The target is a DUF2922 domain-containing protein from Bacillaceae.

Target sequence: MSEKTRKVLQMQFNTAENKDVSIRLTDPKPDLTATTVQAAMELFNDLKVFNSISLMGPARLKGAKTVETVTSDFGITVG

Starting antibody, with HC the heavy and LC the light variable domain, each chain numbered sequentially: VH: QVQLVQSGAEVKKPGESVKVSCKASGYLFELRIFHWVRQAPGQGLEWMGWILALLDKTQYNEKFKGRVTITADKSTSTAYMELSSLRSEDTAVYYCARSKNGHLYWGQGTTVTVSS VL: DIQMTQSPSSLSASVGDRVTITCKASQNVGSYVAWYQQKPGKAPKLLISSEGSLASGVPSRFSGSGSGTDFTLTISSLQPEDFATYFCQQSNTGPLTFGQGTKVEIK

Here is the predicted structure of the unmutated complex.
């Protein structure tokens, strides 16, 4: 029996237009901390504003979570 | 709780250059955008430029392009601003500021006086 | 660049007065305006975030309102420590820009 685990970091924002948006990162580093994730979300907002490519200012941080999918393969032999 | 500590006051003559340092305490220095903003006596705030050490990326206010250089040293968590070809009009308090989610948190300021 | 225009440039007020300061953006900035307080010889200090929230340690007599192009900072009952210069700042679109400041003086 084998298992595979896939993790996705989901970073959630709410814009000034009251729209919910998410940014997803697959296979995040296992040593992520809340502090590092919050800093990355804050940086994303800053880059939207200061890199002159954003038409919208910073979005409110709504939350972040990991979603883990465990797939267990029984490894059966079929004819 | 990141603190920004800037280098001390400087007195310069016209035509010289000045380099101001801004040391950030705490970790994640390279994940933060650092701005430089100046304030002439009795005047408002004038944005000069920013740096993001993670991407080695800078942007400058066009007014200062050609005279200002903003750099960062990740190993010491220090940002620098160098202004060349100084004029008396460059007399100001120079602030570094760390952005966090679109808001600025300011260092104590560095007074630069340019006089003949 | 988005220009931020504050009114008035200065005002005189007494302790206990209600003070309002306005900031007008040259184009729509949503709700992305922050306010700073600066006392003589000191660096600016964040008062009101872009979302209208008080920064840590800021008294509840400070409030911010507005959206689009018209924004207001209100001090409900002026205290001796509130005599300072106040700046608005937009963070909707780079480059970051500031209002010219409003000096609040003792009457």
């Amino acid at each position: 029996m084998s298992e595979k685990t896939r993790k996705v970091l989901q970073m959630q924002f709410n814009t000034a237009e009251n729209k919910d948006v998410s940014i997803r990162l697959t296979d995040p580093k296992p040593d992520l901390t809340a502090t590092t994730v919050q800093a990355a979300m804050e940086l994303f907002n800053d880059l939207k504003v200061f890199n002159s490519i954003s038409l919208m200012g910073p979005a409110r941080l709504k939350g972040a979570k990991t979603v883990e999918t465990v797939t267990s393969d029984f490894g059966i032999t079929v004819g | 709780q990141v603190q920004l500590v800037q280098s001390g006051a400087e007195v310069k003559k016209p035509g010289e250059s000045v380099k101001v340092s801004c040391k950030a305490s705490g970790y994640l220095f390279e994940l933060r955008i650092f701005h430089w903003v100046r304030q002439a006596p009795g005047q408002g705030l004038e944005w000069m430029g920013w740096i993001l050490a993670l991407l080695d990326k800078t942007q400058y206010n066009e007014k200062f392009k050609g005279r200002v250089t903003i750099t960062a040293d990740k190993s010491t968590s220090t940002a620098y601003m160098e202004l060349s070809s100084l004029r008396s009009e460059d007399t100001a308090v120079y602030y570094c500021a760390r952005s966090k989610n679109g808001h600025l948190y300011w260092g104590q300021g560095t007074t630069v006086t340019v006089s003949s | 660049d988005i220009q931020m225009t504050q009114s008035p440039s200065s005002l005189s007020a007494s302790v206990g007065d209600r003070v309002t300061i306005t900031c007008k953006a040259s184009q729509n900035v949503g709700s992305y305006v922050a306010w700073y307080q600066q006392k003589p010889g000191k660096a600016p200090k964040l008062l009101i975030s872009s979302e209208g929230s008080l920064a840590s340690g800021v008294p509840s007599r400070f409030s911010g309102s507005g959206s689009g192009t018209d924004f207001t900072l209100t001090i409900s009952s002026l205290q001796p420590e509130d005599f300072a210069t106040y700046f608005c700042q937009q963070s909707n679109t780079g480059p970051l820009t500031f209002g010219q400041g409003t000096k609040v003086e003792i009457k």

Every structure and every change in binding described here comes from a computer prediction, and none has been measured in the lab.

### Trial 1: HC R32Y, HC K100L and LC N92Y

The starting design is the first parent. Three replacements are made together: R32Y in CDR-H1, K100L in CDR-H3 and N92Y in CDR-L3. The trio underperforms the parent in silico, so the parent stays. Neither design gives a dependable predicted pose, so there are no contacts to compare. The two HC replacements each remove a positive charge, while the LC one swaps a small polar side chain for a large aromatic one. Which of them matters can't be told from this result.

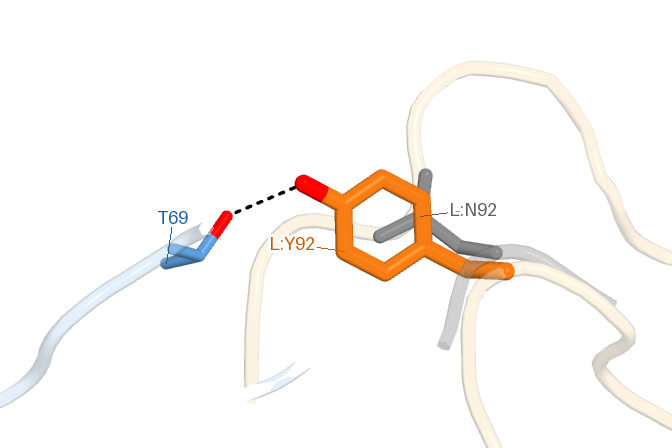
Close-up of LC N92Y, with the old side chain gray, the new one orange and the target's T69 blue. Here and below, any dashes link polar atoms that lie close in one sampled model; some don't hold up in repeat predictions, and the text doesn't count them.

### Trial 2: HC L52T, HC L54F and LC L96A

Two replacements fall in CDR-H2, L52T and L54F, and one in CDR-L3, L96A. The variant performs about as well as the parent in silico, and the parent is kept. L52T trades an apolar side chain for a smaller, more polar one, L54F brings in an aromatic ring, and L96A trims a side chain back. With no trustworthy pose before or after, the contacts can't say whether these changes are harmless or cancel out.

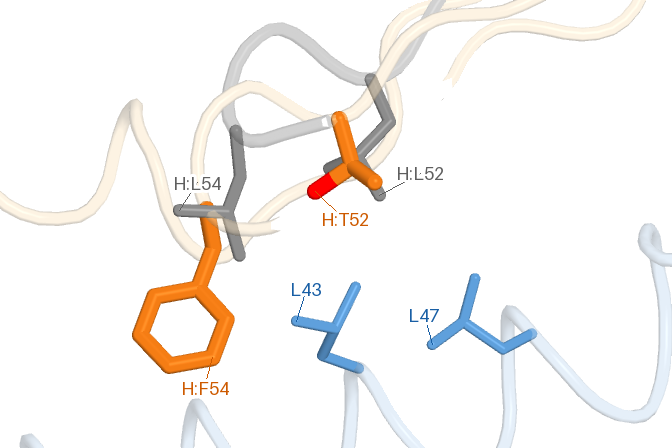
Close-up of HC L52T and HC L54F, with the target's L43 and L47.

### Trial 3: LC T93Q and LC G94L

Both replacements sit side by side in CDR-L3: T93Q lengthens a polar side chain, and G94L puts a bulky apolar one where there was none. Together they are predicted to bind worse than the parent, which remains the starting design. Again the model offers no reliable placement for either version, so the contacts leave the drop unexplained.

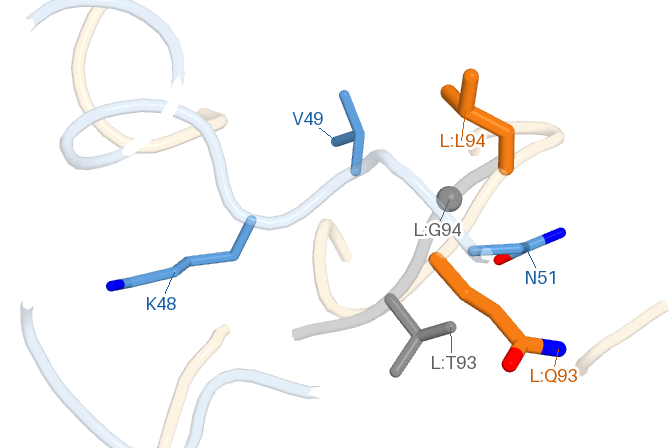
Close-up of LC T93Q and LC G94L, with the target's K48, V49 and N51.

### Trial 4: HC L31Y and LC G94I

L31Y places an aromatic residue in CDR-H1, and G94I places a branched apolar one in CDR-L3. This pair outperforms the parent in silico and becomes the new parent, so HC Y31 and LC I94 are carried forward. A usable pose now appears. In it, HC Y31 lies against the target's A39 and A40, two small helix residues, while LC I94 makes only slight contact with the target's F50 and S52. A tyrosine ring plausibly suits the small, apolar alanines, but the two replacements arrive together and the credit can't be divided.

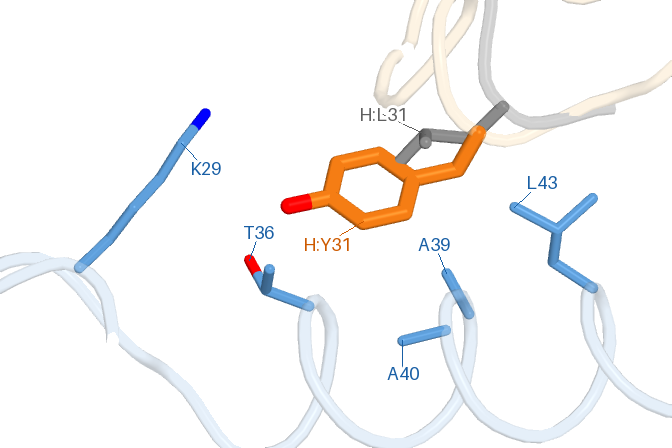
Close-up of HC L31Y, with the target's K29, T36, A39, A40 and L43.

### Trial 5: HC Y31E, HC G102N and HC L104F

One replacement is in CDR-H1, Y31E, and two are in CDR-H3, G102N and L104F. The variant is predicted to bind far worse, and the parent stands. In the parent, HC Y31 covers the target's A39 and A40, the backbone of HC G102 hydrogen-bonds to the target's D46, and HC L104 sits against the target's F50. None of these contacts can be placed with confidence in the variant. A likely contributor is the glutamate, whose negative charge has little to gain beside two alanines.

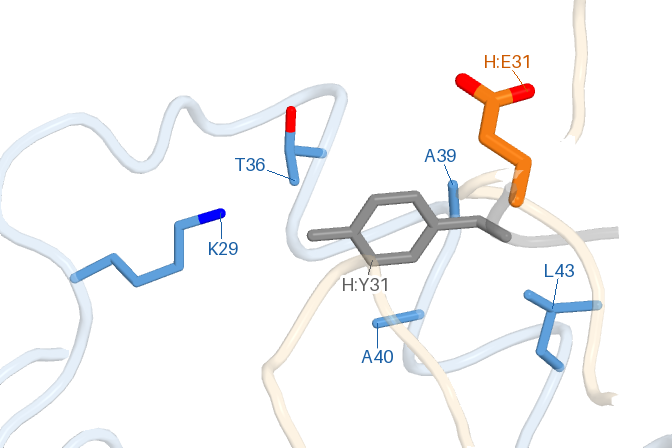
Close-up of HC Y31E, with the target's K29, T36, A39, A40 and L43.

### Trial 6: HC K100P and LC Y32E

K100P changes CDR-H3, and Y32E changes CDR-L1. The result falls far below the parent in silico, so neither is kept. In the parent, HC K100 rests against the target's E42, and the side chain of LC Y32 hydrogen-bonds to the backbone of the target's G57, in a loop. The variant has no dependable pose in which to find either contact. Swapping a neutral aromatic side chain for an acidic one at LC 32 may be part of the trouble, though HC K100P changes at the same time.

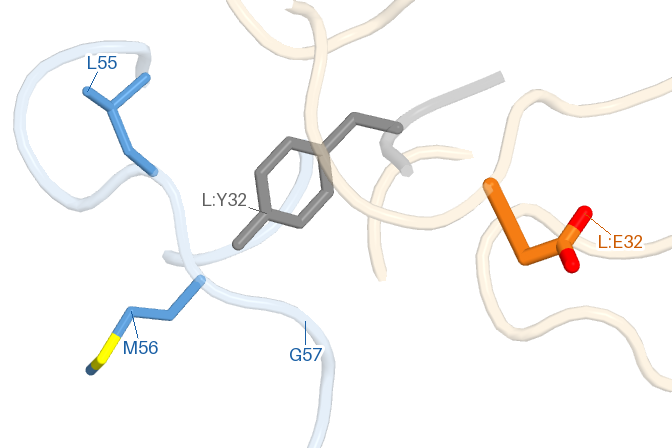
Close-up of LC Y32E, with the target's L55, M56 and G57.

### Trial 7: HC L52F, HC S99M and LC Y32R

The replacements are L52F in CDR-H2, S99M in CDR-H3 and Y32R in CDR-L1. In silico the trio underperforms the parent, which is retained. The parent's HC L52 packs against the target's L43. Its HC S99 hydrogen-bonds to the target's D46 and touches F50, and its LC Y32 bonds to the backbone of G57. No reliable pose remains to show what replaces them. Methionine is apolar and cannot offer D46 the hydrogen bond that serine's side chain can, which may explain some of the loss.

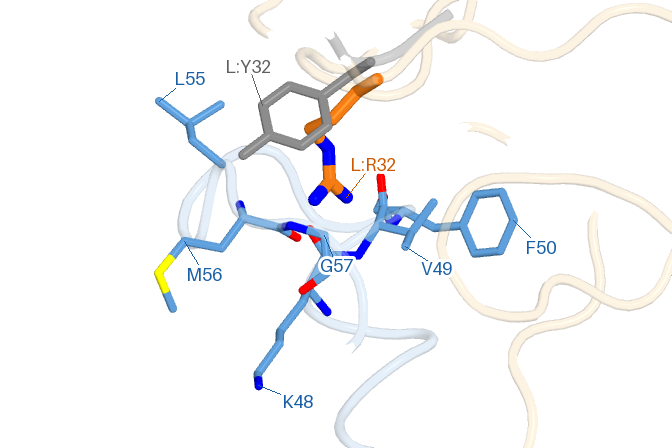
Close-up of LC Y32R, with the target's K48, V49, F50, L55, M56 and G57.

### Trial 8: HC S99T and HC G102L

Both replacements are in CDR-H3: S99T adds a methyl group, and G102L adds an entire apolar side chain. The variant comes out level with the parent in silico, and the parent stays. This time the pose survives. HC T99 lies against the target's D46 but no longer shows the hydrogen bond or the contact with F50. HC L102 keeps the backbone hydrogen bond to D46 and adds contact with the target's N45, D46 and P58. Elsewhere, HC R32 gains contact with A39, HC N101 with N45, and LC Y32 with K48. Perhaps the gains and losses offset each other; more contacts do not by themselves bring a better prediction.

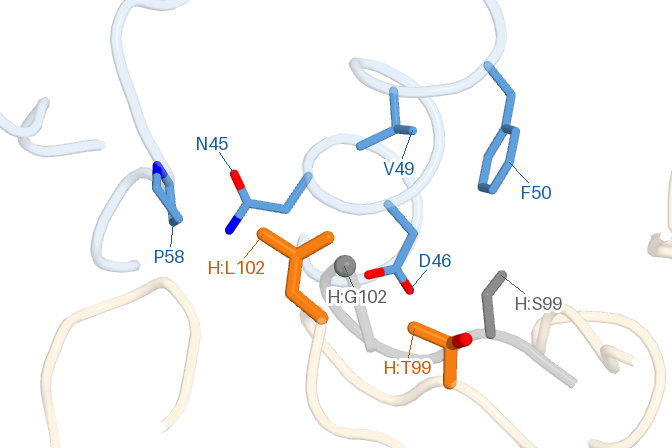
Close-up of HC S99T and HC G102L, with the target's N45, D46, V49, F50 and P58.

### Trial 9: HC L28A, HC R32K and LC S91R

L28A and R32K fall in CDR-H1, and S91R falls in CDR-L3. Together they are predicted to bind worse than the parent, so it remains in place. The parent's HC L28 covers the target's T35, T36 and A39, HC R32 forms a salt bridge with E42, and LC S91 sits against V49 and hydrogen-bonds to its backbone. The variant shows no pose worth reading. Alanine offers much less apolar surface than leucine, a plausible part of the loss. HC R32K keeps the positive charge, yet that does not rescue the set.

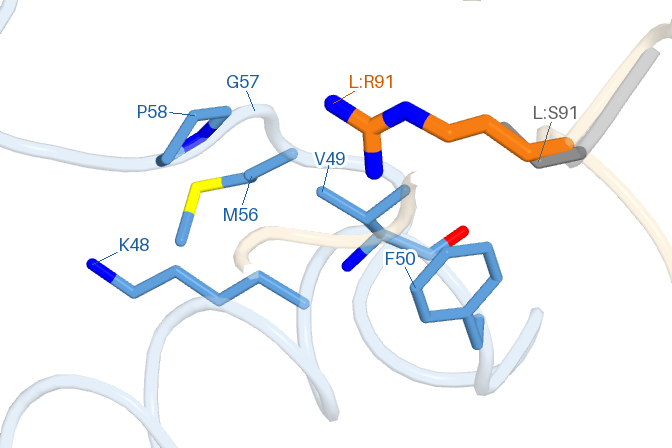
Close-up of LC S91R, with the target's K48, V49, F50, M56, G57 and P58.

### Trial 10: HC K100Y, HC L104I and LC N92T

Two CDR-H3 replacements, K100Y and L104I, are joined by N92T in CDR-L3. The variant far underperforms the parent in silico, and nothing is carried forward. In the parent, HC K100 lies along the target's E42, HC L104 against F50, and LC N92 has only a slight contact with S52. All three drop out of view as the model loses a trustworthy pose. The size of the fall is striking given how mild L104I and N92T look, and the contacts don't reveal its source.

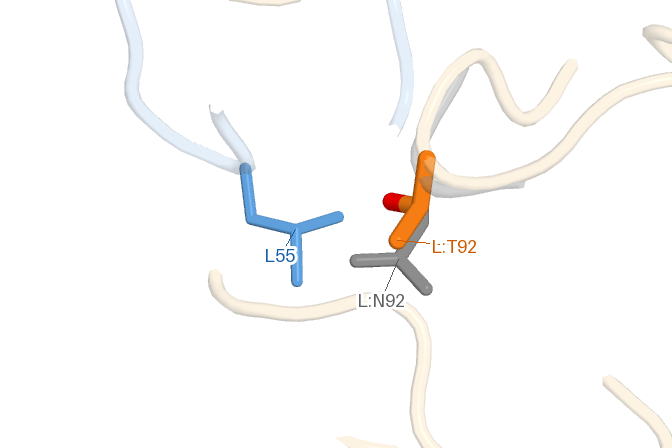
Close-up of LC N92T, with the target's L55.

### Trial 11: HC S99R and HC G102P

These CDR-H3 replacements exchange a small polar residue for a long, positively charged one, and a glycine for a proline. Predicted binding is far worse than the parent's, so the parent holds. Before the change, HC S99 hydrogen-bonds to the target's D46 and touches F50, and the backbone of HC G102 also bonds to D46. Afterward, neither can be placed. An arginine might be expected to welcome the acidic D46, but it is much larger than serine, and that bulk may outweigh the charge.

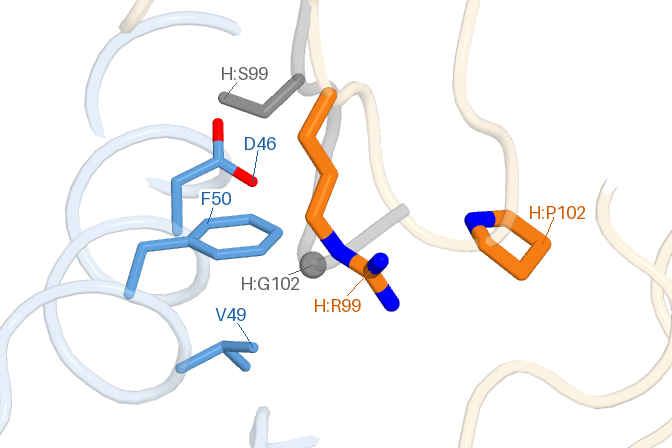
Close-up of HC S99R and HC G102P, with the target's D46, V49 and F50.

### Trial 12: HC L52D and LC S50E

L52D in CDR-H2 and S50E in CDR-L2 each introduce a negative charge. The pair is predicted to bind far worse, leaving the parent unchanged. In the parent, HC L52 packs against the target's L43, while LC S50 has only a glancing contact with V49. The variant yields no dependable pose. An aspartate facing apolar L43 is a reasonable suspect, but LC S50E could also contribute.

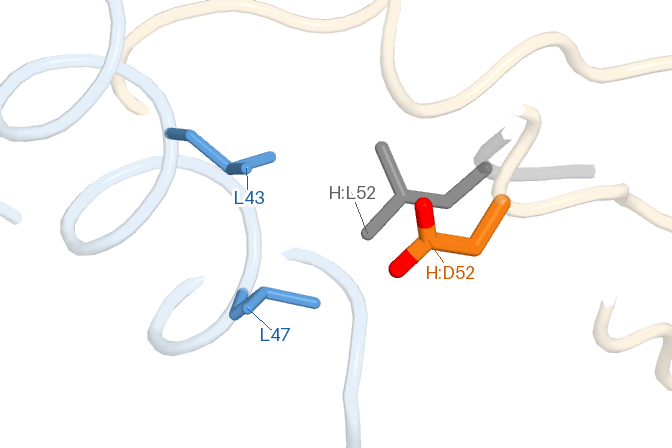
Close-up of HC L52D, with the target's L43 and L47.

### Trial 13: HC G102H, LC Y32M and LC N92I

The replacements are G102H in CDR-H3, Y32M in CDR-L1 and N92I in CDR-L3. This set underperforms in silico, and the parent is kept. The parent's HC G102 uses its backbone to hydrogen-bond to the target's D46, LC Y32 uses its side chain to reach the backbone of G57, and LC N92 lightly touches S52. No confident placement shows what becomes of them. Methionine lacks the polar group that lets tyrosine hydrogen-bond to G57, which may account for part of the decline.

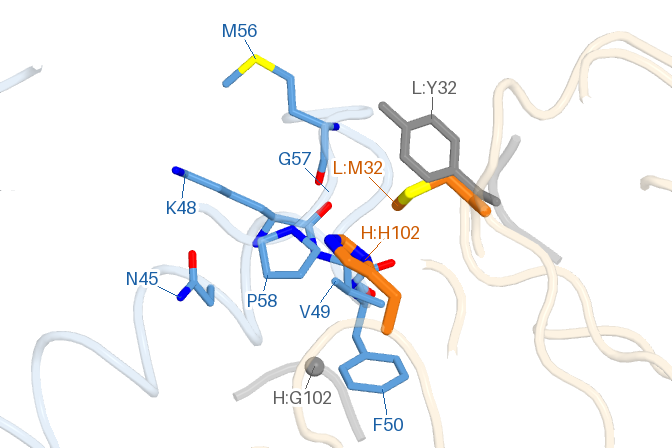
Close-up of HC G102H and LC Y32M, with the target's N45, K48, V49, F50, M56, G57 and P58.

### Trial 14: HC N101Y, HC L104H and LC E51R

N101Y and L104H change CDR-H3, and E51R reverses a charge in CDR-L2. The variant is predicted to bind worse than the parent, which stays. HC N101 is a busy residue in the parent: it touches the target's E42, hydrogen-bonds to N45, and bonds to D46 through its backbone. HC L104 sits against F50, and LC E51 against P58. The variant's pose is too uncertain to show any of this. Tyrosine is far bulkier than asparagine and may not fit so crowded a spot.

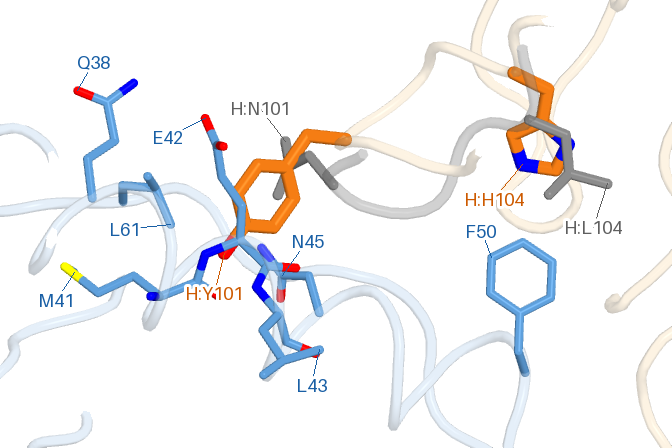
Close-up of HC N101Y and HC L104H, with the target's Q38, M41, E42, L43, N45, F50 and L61.

### Trial 15: HC L52F, HC N101V and LC I94Y

L52F is in CDR-H2, N101V in CDR-H3 and I94Y in CDR-L3. Together they land far below the parent in silico, and the parent remains. The contacts at stake are HC L52 with the target's L43, HC N101 with E42, N45 and D46, and the light touch of LC I94 on F50 and S52. None is recovered in a reliable pose. Valine's side chain is apolar and cannot replace asparagine's hydrogen bond to N45, a likely part of the cost.

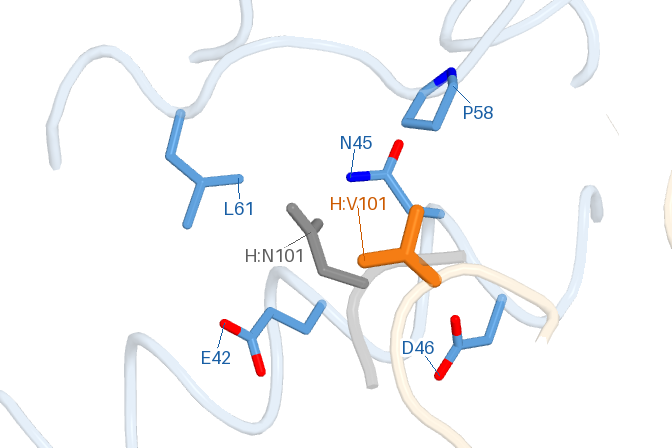
Close-up of HC N101V, with the target's E42, N45, D46, P58 and L61.

### Trial 16: LC G30Y, LC N92Y and LC P95S

All three replacements are in the light chain: G30Y in CDR-L1, then N92Y and P95S in CDR-L3. The variant far outperforms the parent in silico and takes its place, carrying LC Y30, Y92 and S95 forward. LC Y30 now packs against the target's L55, where glycine had no steady contact. LC Y92 lies against N51 and hydrogen-bonds to it through its backbone, where asparagine only brushed S52. LC 95 has no steady contact before or after.

The whole pose also shifts. HC K100 gains a salt bridge with E42, and LC S31 reaches the backbone of L55 and packs against M56. In exchange, HC H35 and HC S99 lose F50, and LC E51 loses P58. The two tyrosines plausibly help by adding aromatic surface over the target's loop and the nearby N51, but no single replacement is isolated.

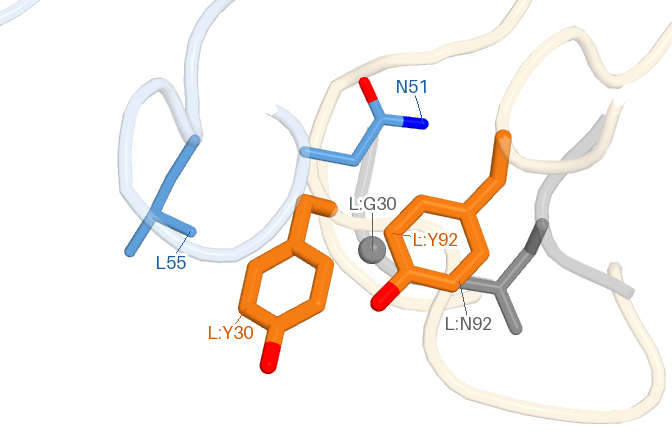
Close-up of LC G30Y and LC N92Y, with the target's N51 and L55.

### Trial 17: HC K100I and LC S31Y

K100I removes a positive charge from CDR-H3, and S31Y enlarges a small polar residue in CDR-L1. The variant matches the parent in silico without passing it, so the parent stays. HC I100 loses the salt bridge and keeps only slight contact with the target's E42 and D46. LC Y31 still packs against M56, but the hydrogen bonds that LC S31 makes to the backbone of L55, M56 and G57 are gone. LC E51 regains P58. That so many polar contacts can vanish at no predicted cost is not explained by the contacts.

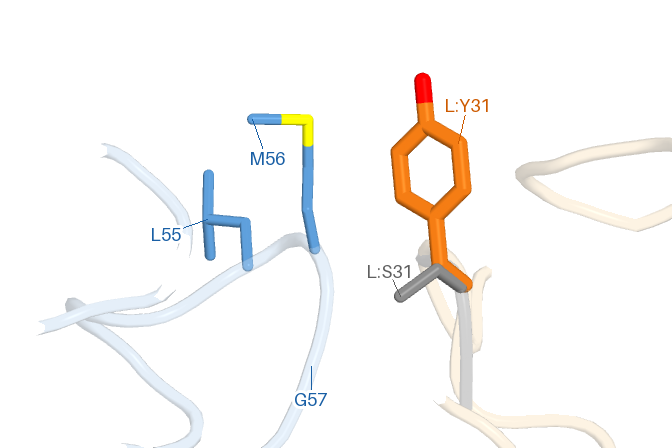
Close-up of LC S31Y, with the target's L55, M56 and G57.

### Trial 18: LC S50R, LC S91L and LC T93V

S50R is in CDR-L2, while S91L and T93V are in CDR-L3. The trio is predicted to bind worse than the parent, which is kept. Yet the contacts look no poorer: LC R50 packs against the target's G57 and P58, where serine barely reached P58; LC L91 keeps its backbone hydrogen bond to K48; and LC V93 still touches K48 lightly. The contacts don't account for the drop.

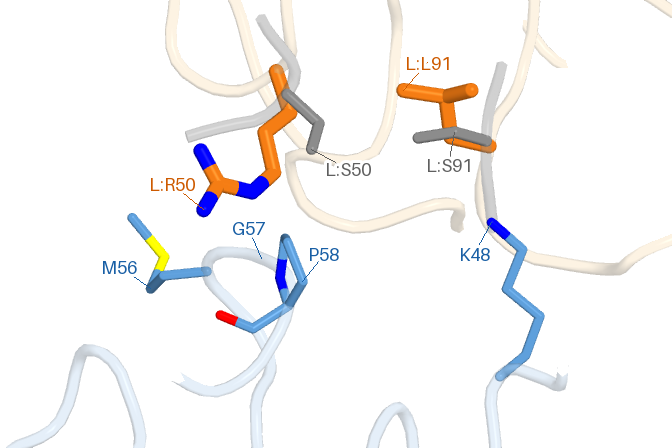
Close-up of LC S50R, LC S91L and LC T93V's parent pose region, with the target's K48, M56, G57 and P58.

### The best design

The best design is the one from trial 16. It differs from the start by HC L31Y and by LC G30Y, N92Y, G94I and P95S. It is predicted to bind far better than the starting antibody, with moderate confidence in its modelled interface.

Final sequence: VH: QVQLVQSGAEVKKPGESVKVSCKASGYLFEYRIFHWVRQAPGQGLEWMGWILALLDKTQYNEKFKGRVTITADKSTSTAYMELSSLRSEDTAVYYCARSKNGHLYWGQGTTVTVSS VL: DIQMTQSPSSLSASVGDRVTITCKASQNVYSYVAWYQQKPGKAPKLLISSEGSLASGVPSRFSGSGSGTDFTLTISSLQPEDFATYFCQQSYTISLTFGQGTKVEIK

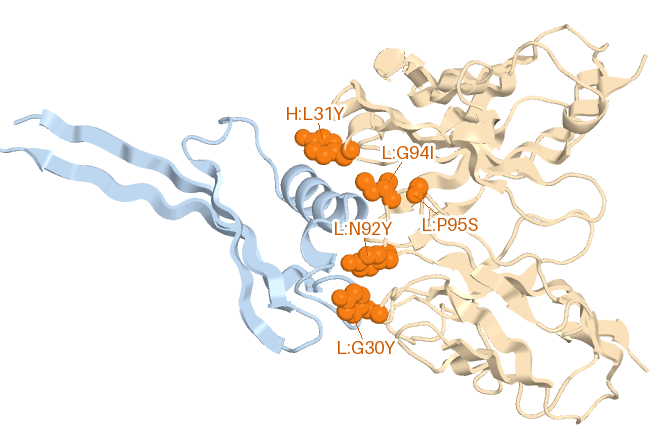
The whole final complex, with the target pale blue, the binder pale orange, and the side chains that differ from the start as orange spheres.

### What this target wants from a binder

The predictions favor a heavy chain that covers the target's helices with apolar and aromatic side chains. HC Y27, L28, Y31, I33 and L52 meet T35, T36, A39, A40, L43 and L47. A negative charge at HC 31 or 52 appears in variants that do far worse, and phenylalanine at HC 52 also appears only in losing sets.

Around the target's acidic E42 and D46, they favor positive or small polar residues. HC R32 and K100 pair with E42, while S99, N101 and G102 bond to D46. Threonine at HC 99 and leucine at HC 102 are tolerated together; bulky or apolar replacements at HC 99 and 101 otherwise accompany losses. The charge at HC 100 looks helpful but not essential, since isoleucine holds level in trial 17.

For the loop from K48 to P58 and the neighboring N51, they favor light-chain tyrosines at 30, 32 and 92. Every replacement of LC Y32 sits in a losing set. LC Y92 depends on its setting: it appears in a losing set at the start and a winning one later. Isoleucine at LC 94 is also favored, and changes at LC 91 are best avoided.

Almost all of this comes from replacements made in groups, so each lesson is a lead to test one residue at a time.